Client: The site on this Xcc1710-like domain-containing protein from Gammaproteobacteria mixes greasy and charged side chains. How can a nanobody cover the grease without burying unpaired charges?

The target is: MKFSADLIDSPYLITAYEAGRIRLGEETLEHNLLLMPERLREPWPVQAIGELTPEMLEQFIAHRPDVVLFGTGAQQQFPPPALFAPLMKAGIGHEVMSTAAACRTYNILMGEGRPVLAALIL

The starting nanobody is: QVQLVESGGGLVQAGGSLRLSCAASGFTSVVWRMEWYRQAPGKEREGVAYIKNYGHGTRYADSVKGRFTISRDNAKNTVYLQMNSLKPEDTAVYYCNVKSIDLDFEQYDYWGQGTQVTVSA

The predicted pose of the binder on its target:
Amino acid sequence: MKFSADLIDSPYLITAYEAGRIRLGEETLEHNLLLMPERLREPWPVQAIGELTPEMLEQFIAHRPDVVLFGTGAQQQFPPPALFAPLMKAGIGHEVMSTAAACRTYNILMGEGRPVLAALIL
Amino acid sequence: QVQLVESGGGLVQAGGSLRLSCAASGFTSVVWRMEWYRQAPGKEREGVAYIKNYGHGTRYADSVKGRFTISRDNAKNTVYLQMNSLKPEDTAVYYCNVKSIDLDFEQYDYWGQGTQVTVSA
């Protein structure tokens, strides 16, 4: 139950998700998304998990996450393990899951104060 | 069942200090922000300070900035308000507020019962 407008001034809190749409605070977005609490909120120009390369994942290292969550869409998909080598070499955790699960996990980790990066295909 | 227990209120002379505490328990949802409000007699309740669970997010009302400090102890699930250089205008009932969101993305506000702070001239 929502009681105040103060709940809507958090543009990094995921407040709704369905296939193709995500709400951050009061704002609805319909593009794939890179999201990190108070550090990153950008369109992600990736249309499918199969487009990812290790070089693209190296770009995440500069944001200094302790874990990267990959939301692969409506169903969990399983990229080859070698894709994640740059993150593993940098000591950065990763998890691959459906985007619905990634949204819930992101909020949990954000609530714990962790520097989580969510890479979400909606 | 969610419980918020405020403590630390009382009577203090102007220029003095108090430390308020709000102990939160019983949450099954994600707590993402904790806040202090106050209400003086005959006035509307106003926000004093908040602290987010993520980033470096603290914020203060202009009337208390530089005098009050909000902090959180995650191990005790407790938020504090250190009130220094107290003025008679700070006299009010102080309320703890906790904002949470569940796994279905429903958002909640919880309020404590309040603790009285009285600042004498």

Consultant: We can compare each mutant with the incumbent, the best design so far. All structures and outcomes here are computed, not measured. Numbering is sequential along each chain, not by an antibody scheme.

Client: Does Val31Thr with Leu103Lys enhance predicted affinity?

Consultant: No, it is comparable, so neither is kept. Binder position 31 grazes target Gly111 either way. In CDR3, leucine packs against target Arg104 and Ile108, whereas lysine only brushes the arginine, at no evident net cost.

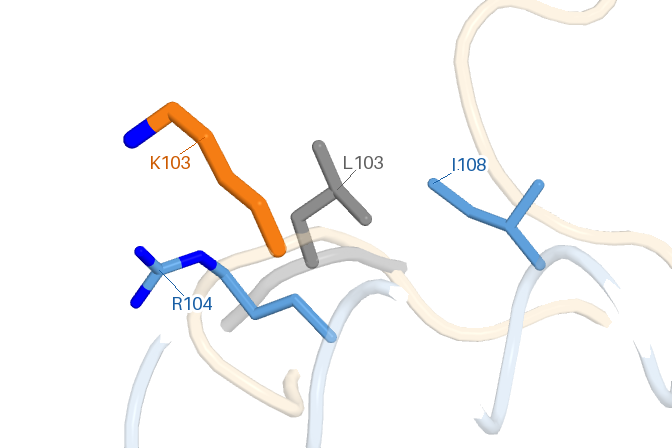
Leu103Lys beside target Arg104 and Ile108, with the old side chain gray, the new one orange and target residues blue. Throughout, dashed lines are the polar contacts of just the one model drawn; the description keeps to bonds found in a majority of the models.

Client: Is Tyr50Leu, in CDR2, an improvement or a regression?

Consultant: A predicted improvement, and the new incumbent. Neither residue holds a steady target contact here, so the benefit may be indirect. Binder Val31 gains target Leu13 and binder Tyr54 gains target Ile8, while binder Trp32 loses its packing and binder Lys52 its salt bridge to target Glu38.

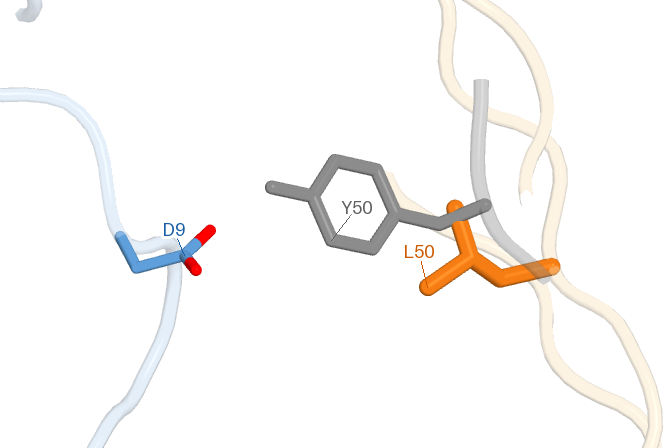
Tyr50Leu with target Asp9.

Client: Would Gly55Asn compromise the hold?

Consultant: Yes, the modelled hold weakens. Both residues only skim target Glu38, but binder Arg33 loses its hydrogen bond to the backbone of target Leu7, and binder Tyr54 leaves target Ile8. Perhaps CDR2 needs glycine's backbone freedom.

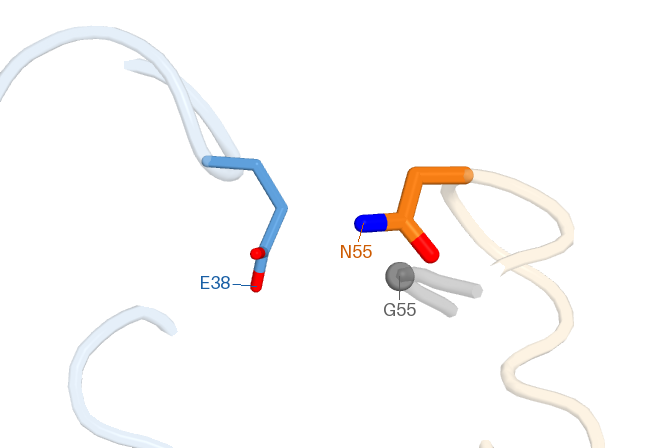
Gly55Asn near target Glu38.

Client: What is the predicted effect of Ser100Thr?

Consultant: Negative. This CDR3 serine grazes target Ile8, while threonine makes no steady contact. Binder Arg33 loses both that backbone bond and its salt bridge to target Asp9. The branched side chain may shift the neighbouring loops.

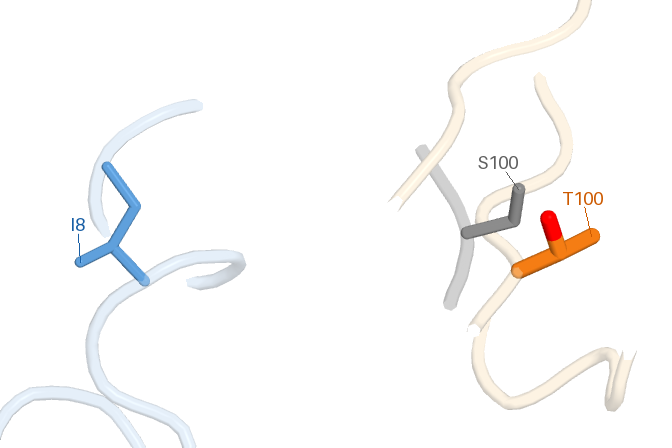
Ser100Thr near target Ile8.

Client: Is Val30Asp predicted to improve on the incumbent?

Consultant: No, it is a step backward. Valine in CDR1 rests on target Asn107 and Ile108, and aspartate keeps only Ile108. Binder Ile101 and Phe105 also lose some packing. A carboxylate probably sits poorly against that greasy helix residue.

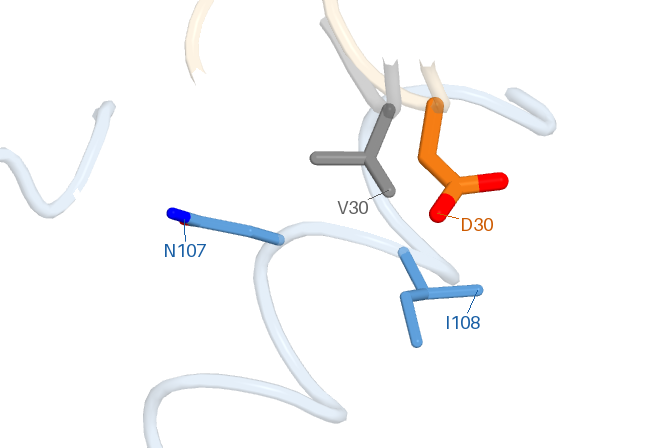
Val30Asp beside target Asn107 and Ile108.

Client: Is Leu103Ile with Asp109Asn an upgrade?

Consultant: Yes, a predicted upgrade, and both join Leu50 in the incumbent. Leucine by now packs only on target Ile108, while isoleucine also reaches target Arg104, as does binder Phe105. Asparagine settles against target Leu7, where aspartate has no steady contact. Shedding a charge near the target's acidic loop may help, but the credit cannot be divided.

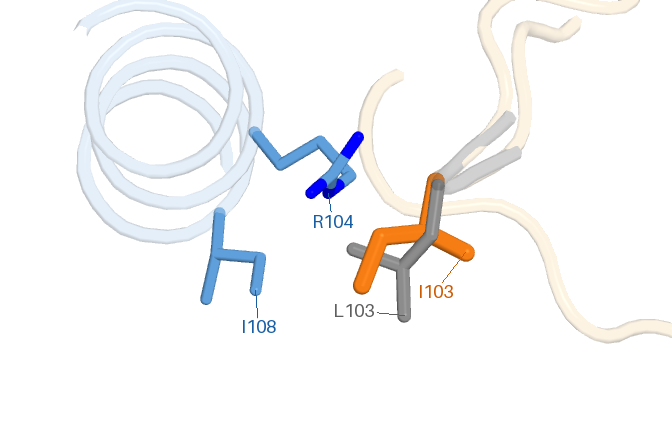
Leu103Ile beside target Arg104 and Ile108.

Client: Does Phe105Trp enhance affinity?

Consultant: No, predicted affinity is greatly diminished. This CDR3 phenylalanine nestles among target Ile14, Thr15, Ala16, Cys103 and Arg104. Tryptophan keeps Ala16 but otherwise moves to target Tyr17, Glu18, Arg21 and Arg23. The larger ring seems too big for the niche between strand and helix.

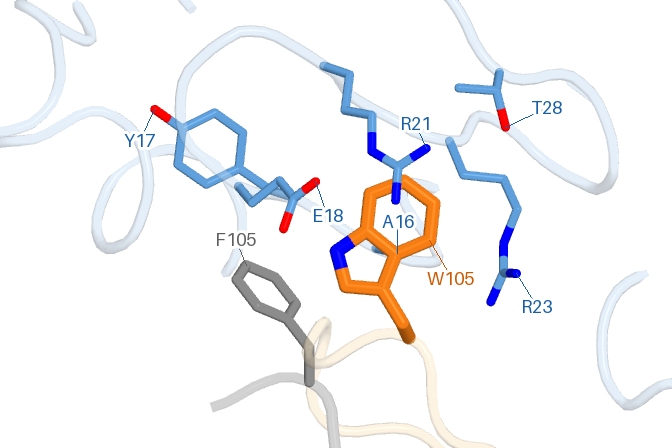
Phe105Trp, with the old binder laid onto the new pose, among target Ala16, Tyr17, Glu18, Arg21, Arg23 and Thr28.

Client: Is Asn53Thr an improvement or a regression?

Consultant: A large predicted regression. The CDR2 asparagine packs against target Gly111 and hydrogen-bonds to its backbone. Threonine merely brushes target Met110, Gly111 and Gly113. Its hydroxyl probably cannot reach where the amide does.

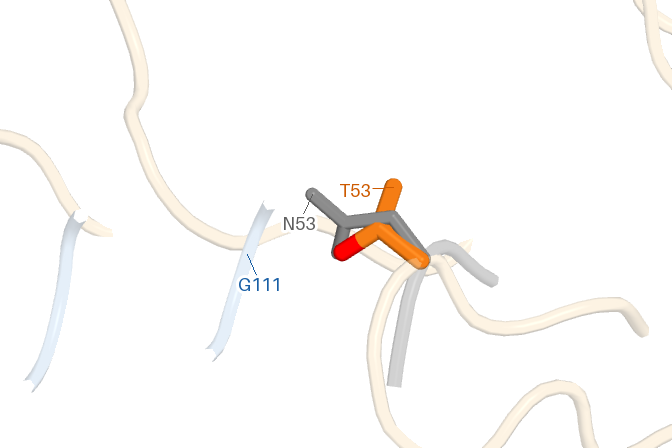
Asn53Thr beside target Gly111.

Client: Would Gln107Met, in CDR3, compromise the hold?

Consultant: Yes, severely, in the prediction. Both residues lie against target Leu7, so the direct contact does not explain it. Elsewhere, binder Val31 and Tyr54 come away from target Ile8, and Val31 from target Leu13, suggesting a shifted fit.

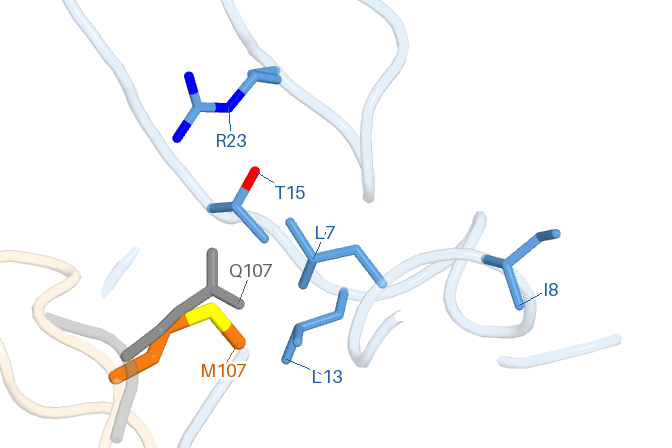
Gln107Met with target Leu7, Ile8, Leu13, Thr15 and Arg23.

Client: What is the predicted effect of Val30Ser with Tyr54Gly?

Consultant: Strongly negative. Valine's packing on target Ile108 fades to a light touch with serine. Tyrosine covers target Ile8, Ser10 and Met110, while glycine only grazes target Gly113. Both mutations remove nonpolar surface, and either could be responsible.

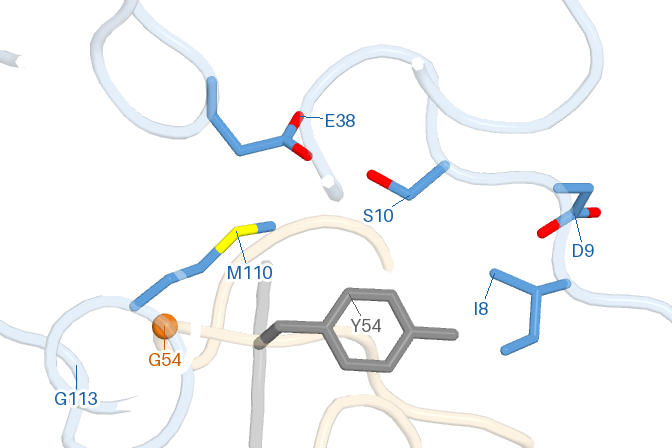
Tyr54Gly with target Ile8, Asp9, Ser10, Glu38, Met110 and Gly113.

Client: Is Glu46Arg with Asn53Ser predicted to beat the incumbent?

Consultant: No, it is a step backward. Binder framework position 46 hardly meets target Met1 with either charge. Serine, like threonine, loses the hydrogen bond to target Gly111. That is the likelier cause, though this pair does not isolate it.

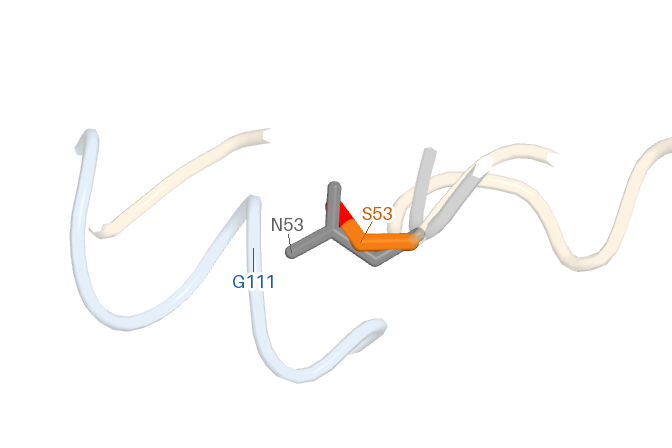
Asn53Ser beside target Gly111.

Client: Is Gly47Val an upgrade?

Consultant: No, more of a predicted sidegrade, and it is not kept. The framework glycine forms a backbone-to-backbone hydrogen bond with target Met1, which valine gives up. New bonds from binder Lys99 and Asn109 to the backbone of target Ala5 and Asp6, respectively, may compensate.

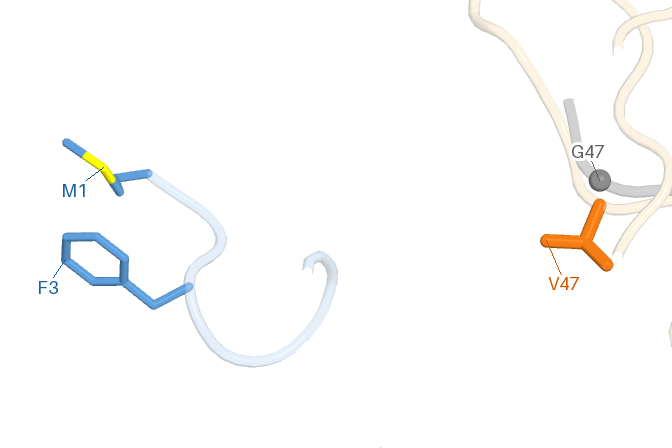
Gly47Val near target Met1 and Phe3.

Client: Does Ser100Pro enhance affinity?

Consultant: No, predicted affinity falls sharply. Serine lightly touches target Ile8, but the proline mutant cannot be placed reliably, so there are no new contacts to interpret. Proline restricts the backbone and lacks an amide hydrogen, which could distort CDR3.

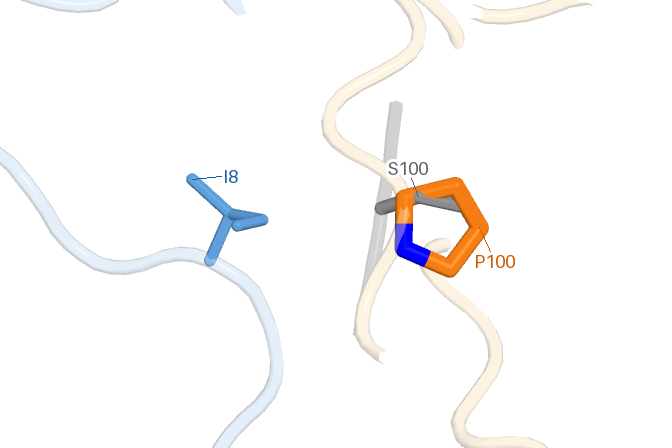
Ser100Pro, with the mutant laid onto the earlier design's pose, near target Ile8.

Client: Is Ser100Gly an improvement or a regression?

Consultant: Neither; it is predicted to perform on par, so serine stays. Glycine grazes target Ile8 just as serine does. The hydroxyl therefore seems dispensable, and given threonine and proline, the position appears to need something small and unconstraining.

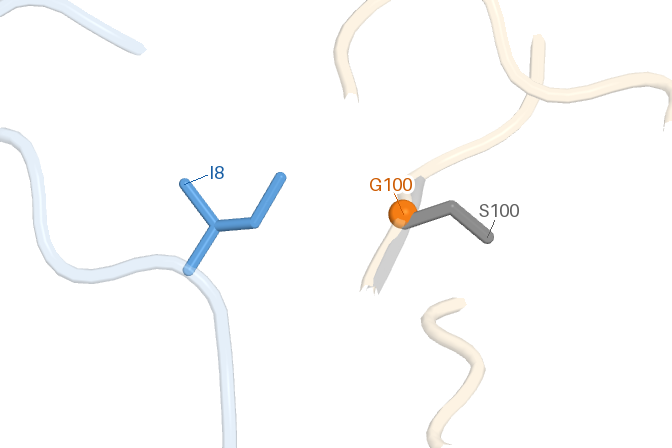
Ser100Gly near target Ile8.

Client: Would Glu46Met with Asn53Phe compromise the hold?

Consultant: Yes, the modelled hold is far weaker. Methionine packs against target Met1, which glutamate only brushes. Phenylalanine still rests on target Gly111 but cannot supply the hydrogen bond, and binder Arg33 loses its bond to target Leu7. The mutations are not separated, but every replacement of binder Asn53 loses its bond and accompanies a decline.

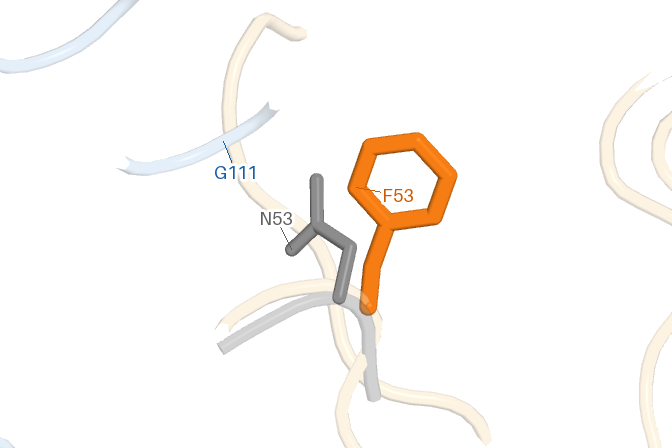
Asn53Phe beside target Gly111.

Client: Which design is best overall?

Consultant: The one carrying Tyr50Leu, Leu103Ile and Asp109Asn. It is predicted to bind far better than the start, with a confidently modelled interface.

Its sequence is: QVQLVESGGGLVQAGGSLRLSCAASGFTSVVWRMEWYRQAPGKEREGVALIKNYGHGTRYADSVKGRFTISRDNAKNTVYLQMNSLKPEDTAVYYCNVKSIDIDFEQYNYWGQGTQVTVSA

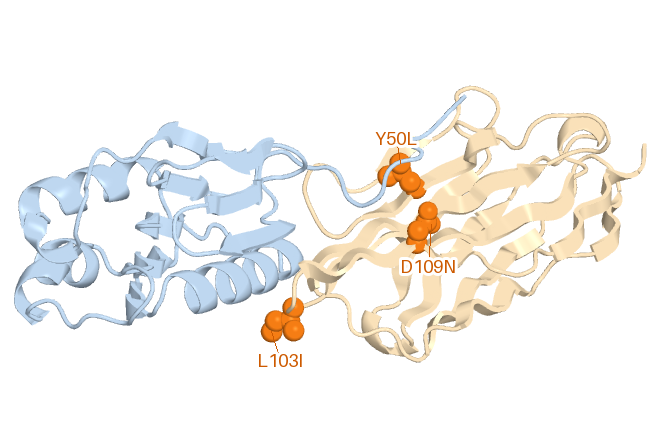
The final complex, with the target pale blue, the binder pale orange and side chains that differ from the start as orange spheres.

Client: So what does this target want from a binder?

Consultant: The predictions favor fitted nonpolar packing with well-placed backbone hydrogen bonds. Binder Phe105 fills the niche between strand and helix, Asn53 bonds to target Gly111, and Arg33 bonds to target Leu7. Binder Val30 and Ile103 cover target Ile108, Val31 and Ile101 cover target Leu13, and Tyr54 spans target Ile8, Ser10 and Met110.

Along the target's N-terminal loop, they favor binder Leu50, which in the final model packs on target Phe3, and the neutral amides of binder Gln107 and Asn109 against target Leu7. In the binder, keep glycine at 55 and serine or glycine at 100. Avoid aspartate at 30, tryptophan at 105, methionine at 107, trimming 30 and 54 together, and any residue at 53 that gives up the bond to the target's backbone.